Designing a Minibinder Against a DUF1579 Domain-Containing Protein

The target is a DUF1579 domain-containing protein from Pseudomonadota.

Target sequence: MKYPARRLAVALFAIACLSTPAAAQDPARMSFCAYQPRLDDLIGEYTMTVGPSRLSSGGTTIPMPDLQTYRATLALIDGVLVMFTDGAPPVDLHPVGSEEQNWFGRDNVAGIPVLSTDDMETVMDCDVNSLVRLMGTGIGTSQEGQQFEFTVRLFAVADGSLVGGNFWTSGGMTMRQRLVFAKTGG

Starting binder, 69 residues: DFLKEIEKFLKENLDETEEELIEKVVEKVQEYLKKNPINQFELFMLLYKVIKLLEEAFKYIKKRKKKKK

The site consists of strands and adjoining loops. The binder's second helix lies along target residues I62, M64 and D66, while its third crosses a largely nonpolar surface that includes target residues L55, F148, W168, M173 and M175. All structures here are computed, and every verdict on binding comes from them rather than from measurement. Each mutant is made from the reference, the leading design at that point, and compared with it. Changes are always in the binder.

Problem. Following F44K and K49Y, how does the binder compare with the reference?

Solution. It is predicted to bind far worse. In the third helix, F44 rests against the target's F148, W168, S170, M173 and M175, and K49 forms a salt bridge with target E144. The mutant cannot be placed reliably. Putting a charge among nonpolar groups and removing the salt bridge could each be costly.

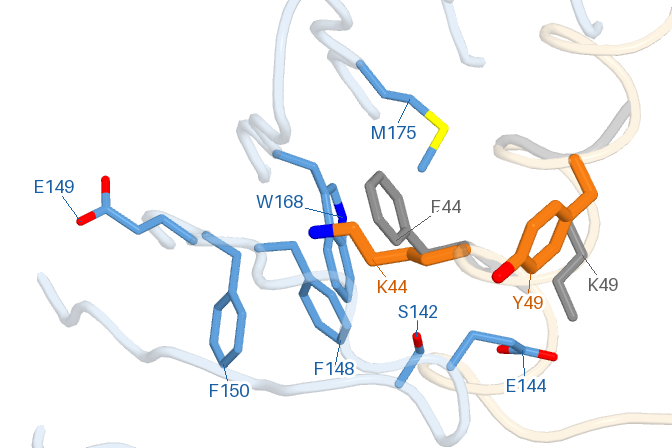
F44K and K49Y, laid onto the earlier pose near target E144, F148 and W168, with old side chains gray, new ones orange and target residues blue. The close-ups each come from a single predicted structure, whose polar contacts are dashed; some don't hold up in repeat predictions, and the text doesn't count them.

Problem. Does the I51Q mutant retain less affinity than the reference?

Solution. Yes, it is predicted to retain less. Farther along the third helix, I51 touches target L55, S56, S57, I62 and M173. With glutamine, no dependable pose emerges. A polar amide probably suits this partly greasy patch poorly.

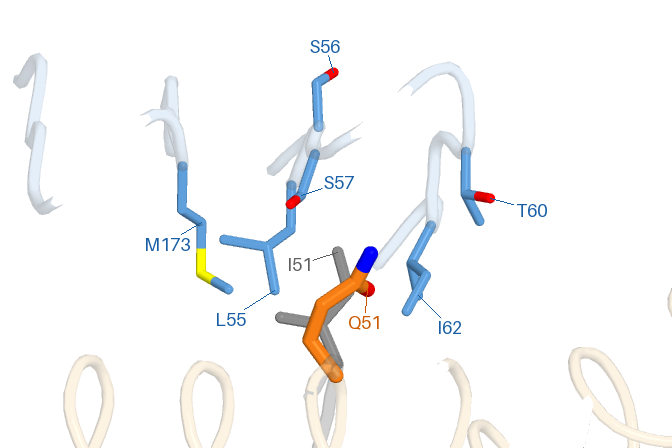
I51Q beside target L55, S57, I62 and M173.

Problem. Compare the F44A mutant with the reference: which binds more tightly?

Solution. The mutant, by prediction. Alanine keeps only the contact with target W168, but other binder residues gain: L47 reaches target M175, Y48 reaches F148, and the backbone of I38 hydrogen-bonds to Y70. Removing the bulky ring may let the helix settle more snugly. F44A is carried forward.

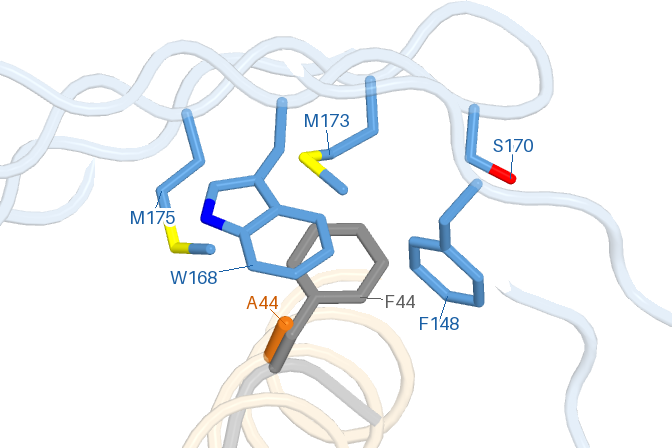
F44A beside target F148, W168 and M175.

Problem. How does the binder fare following L33Y?

Solution. Its predicted binding is far worse. L33, in the second helix, lies against target D66, and the tyrosine mutant has no trustworthy placement. The larger ring might crowd that loop or disturb the binder's own fold.

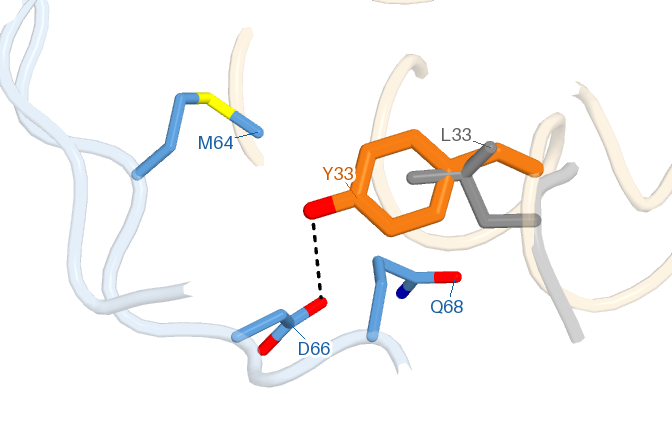
L33Y near target M64, D66 and Q68.

Problem. Does Y48F leave the binder with less affinity?

Solution. No, it is expected to hold more. Y48, in the third helix, touches target Q146, F148, S170 and M173. Phenylalanine leaves the first two, keeps the others and adds W168, T169, T174 and M175. Without a hydroxyl that needs water or a polar partner, the ring can presumably nestle against these strands. Y48F is kept.

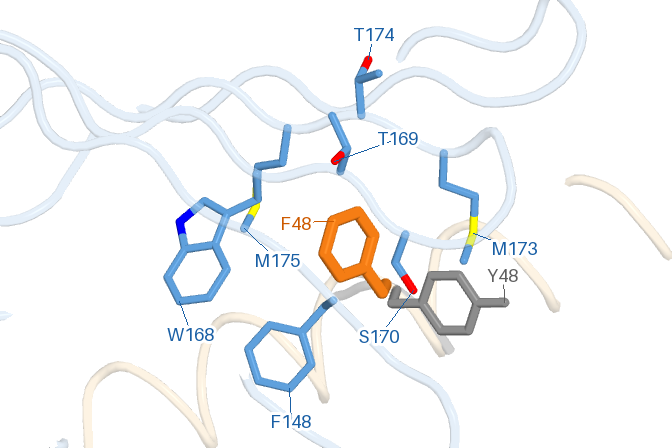
Y48F among target W168, S170, M173 and M175.

Problem. Which binds more tightly, the I22Y mutant or the reference?

Solution. Neither; they look equivalent in the prediction. I22, in the second helix, touches target I62. Tyrosine preserves this, reaches P63 and hydrogen-bonds to its backbone, yet the additions bring no clear advantage. I22 stays.

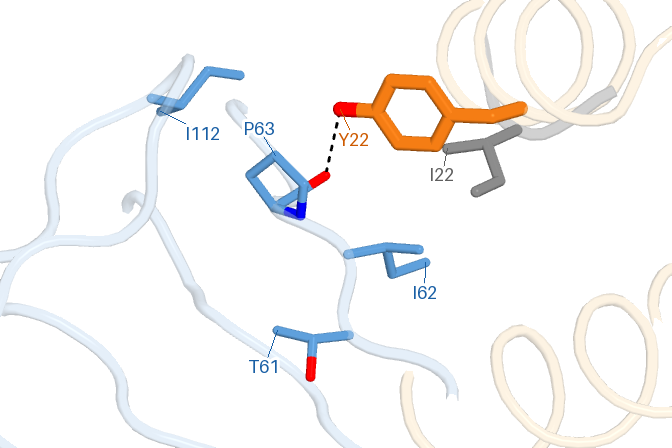
I22Y beside target I62 and P63.

Problem. Following Q30F and A44I, how does binding compare?

Solution. It is computed to be far worse. Position 30, in the second helix, still touches target D66, while I44 adds M175 to alanine's contact with W168. A nonpolar ring beside an aspartate may be unfavorable, or branched isoleucine may prop the third helix away. The pairing leaves the cause open.

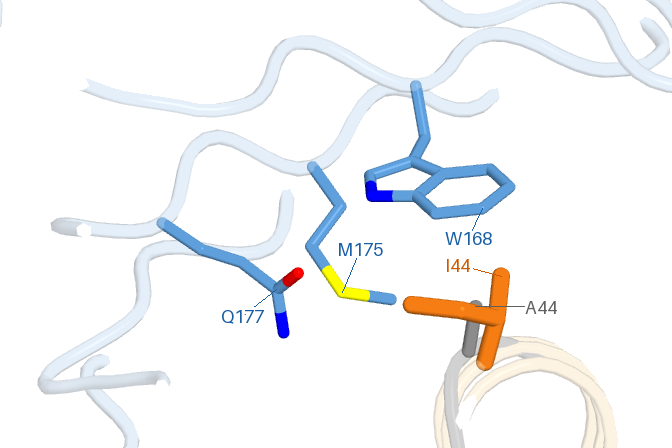
A44I near target W168, M175 and Q177.

Problem. Does the mutant with I22L and L54I retain less affinity?

Solution. Yes, less is predicted. Position 22 and position 54, in the third helix, both touch target I62 before and after, and binder Q40 gains a contact with target W168. These contacts do not explain the decline, though the altered branching may matter.

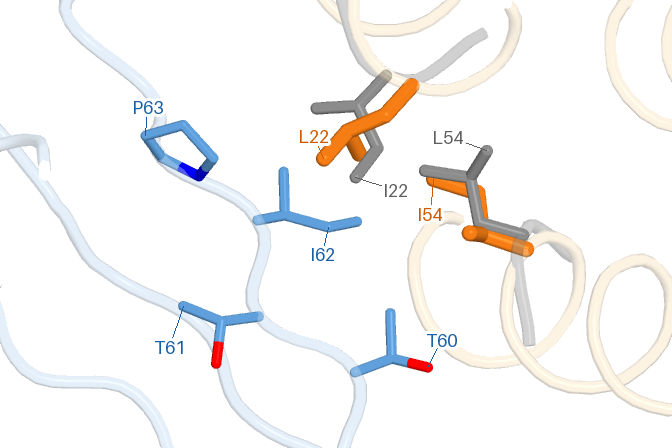
I22L and L54I around target I62.

Problem. Between the M45F mutant and the reference, which binds more tightly?

Solution. Neither, as modelled. Methionine and phenylalanine at this third-helix position both touch target S142 and F148. The ring finds no new partner, and M45 stays.

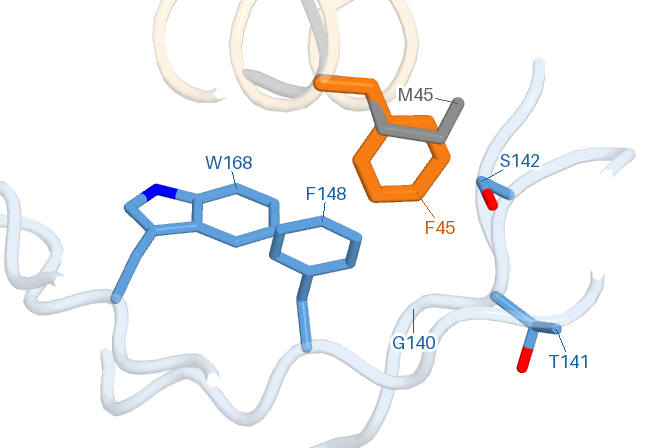
M45F beside target S142 and F148.

Problem. Following Q40K, how does the binder compare?

Solution. It is predicted to bind far worse. Q40, at the start of the third helix, lies against target Y70, and the lysine mutant yields no reliable complex. A neutral amide may fit this aromatic neighborhood where a charge would be hard to bury.

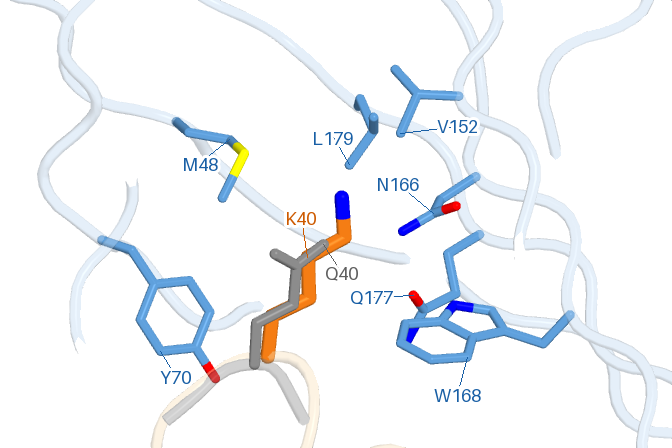
Q40K, laid onto the earlier pose near target Y70, W168 and Q177.

Problem. Do F41H and F48E together leave less affinity?

Solution. Yes, far less by prediction. F41, early in the third helix, sits among target A88, P89, G140, F150 and W168, while F48 covers W168 to S170 and M173 to M175. The mutant's position on the target is uncertain. Both changes put polar groups on largely nonpolar surfaces, and either could be responsible.

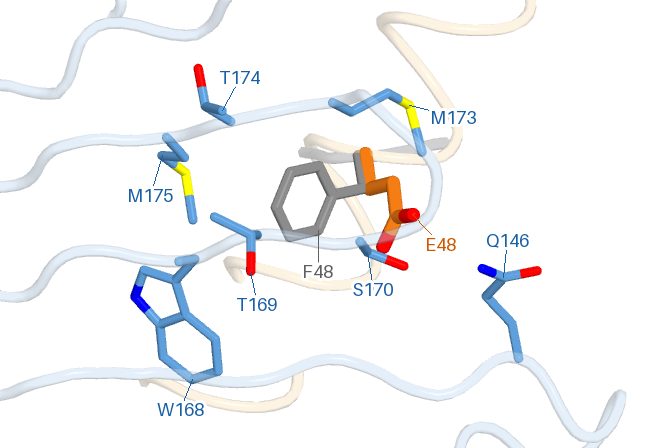
F48E, laid onto the earlier pose near target W168, M173 and M175.

Problem. Compare the I22F mutant with the reference: which binds more tightly?

Solution. The reference, by a wide predicted margin. Like tyrosine, phenylalanine keeps target I62 and adds P63, but it cannot make the backbone hydrogen bond. Perhaps a ring here carries a cost that tyrosine's hydroxyl repays.

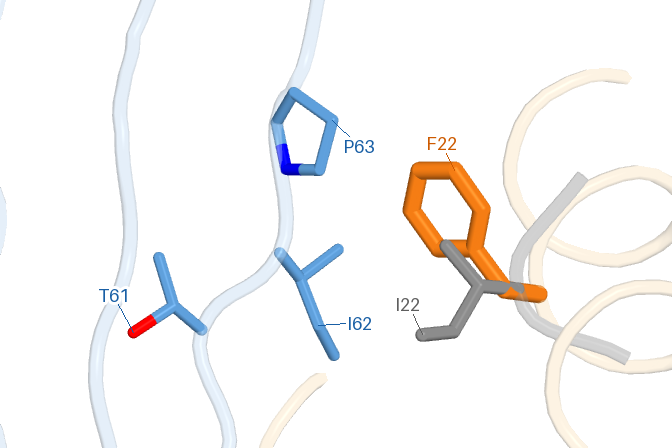
I22F beside target T61, I62 and P63.

Problem. How does the binder compare following L43H and M45D?

Solution. It is predicted to bind better. In the third helix, H43 keeps leucine's contact with target Q68 and adds a hydrogen bond to D66. D45 keeps target F148, loses S142 and sits near the like charge of E144. Binder Q30 shifts from target D66 to P65, and binder Q40 hydrogen-bonds to target T85. The new bonds plausibly outweigh the repulsion, but neither change is tested alone. Both are kept.

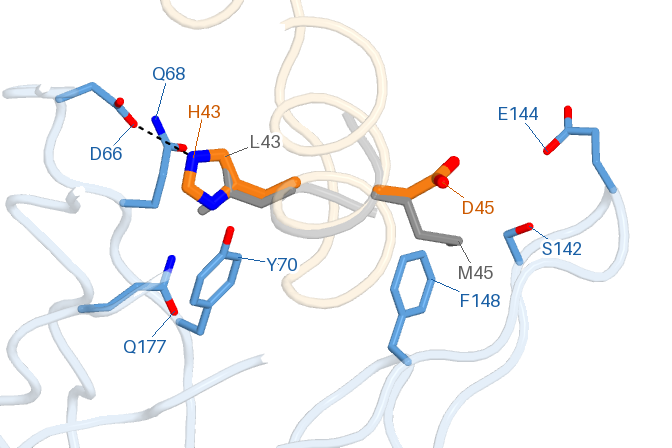
L43H and M45D near target D66, Q68, E144 and F148.

Problem. Does the A44S mutant retain less affinity?

Solution. Yes, it is expected to retain far less. A44 faces target W168, and with serine the binder finds no convincing pose. Serine is small too, so size alone is not enough. Its hydroxyl may be buried without a partner, and it also favors a helix less than alanine does.

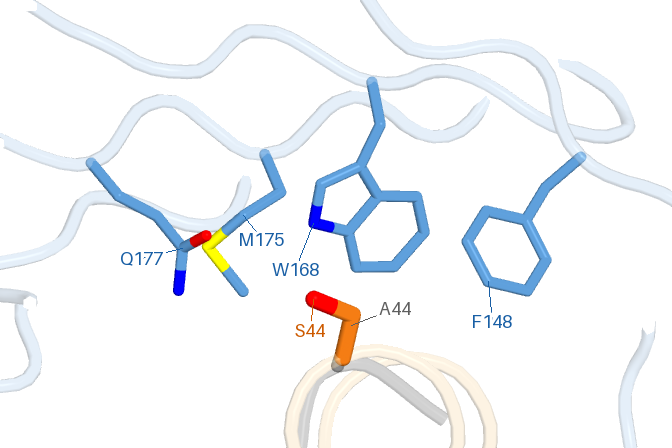
A44S near target W168 and M175.

Problem. Which binds more tightly, the mutant with I51L and L54V or the reference?

Solution. The mutant, in the prediction. L51 keeps isoleucine's contacts with target L55, S56, S57 and I62 and adds M173, while the smaller V54 still touches I62. Together they may fit this patch better, though their contributions cannot be separated. Both are kept.

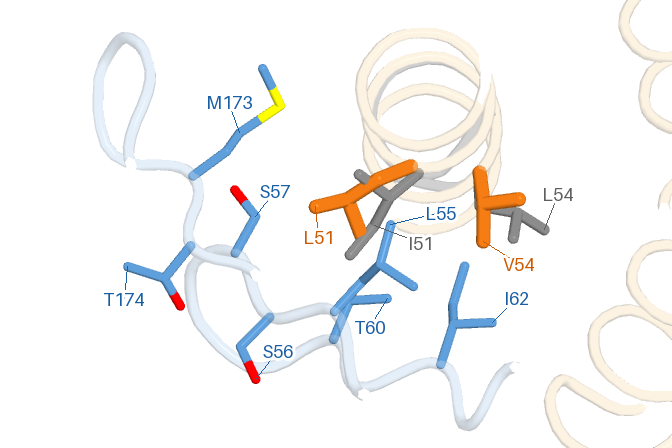
I51L and L54V near target L55, I62 and M173.

This last mutant is the best overall. It carries L43H, F44A, M45D, Y48F, I51L and L54V, has a confidently modelled interface, and is predicted to bind far better than the starting binder.

Final sequence: DFLKEIEKFLKENLDETEEELIEKVVEKVQEYLKKNPINQFEHADLLFKVLKLVEEAFKYIKKRKKKKK

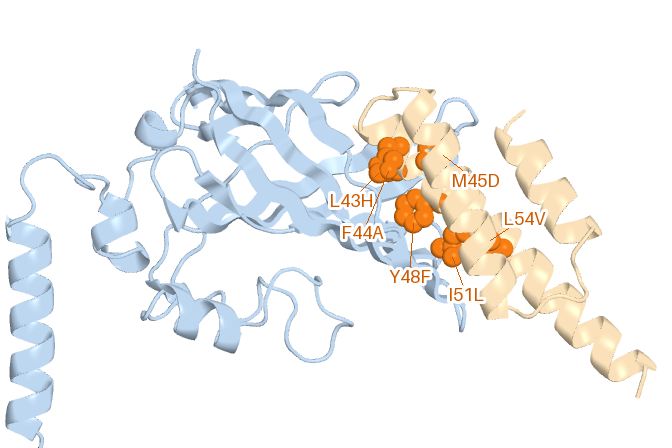
The final complex, with the target pale blue, the binder pale orange and side chains that differ from the start as orange spheres.

The predictions favor a nonpolar face on the binder's third helix, centered on target W168: phenylalanine at 41 and 48, alanine at 44, and L47 reaching target M64 and M175. Around target I62 they favor aliphatic side chains, with leucine at 51 paired with valine at 54, and isoleucine at 22, where tyrosine does about as well.

Polar contacts border this core in the favored design: binder Q40 with target T85, H43 with D66, K49 with E144, and E55 with S57. Position 45 appears tolerant. The predictions argue against lysine at 40, serine at 44, glutamine at 51, tyrosine at 33 and phenylalanine at 22. Paired changes also suggest avoiding charged or polar groups at 41, 44 and 48. Throughout, a side chain's fit and polarity seem to matter more than how many target residues it touches.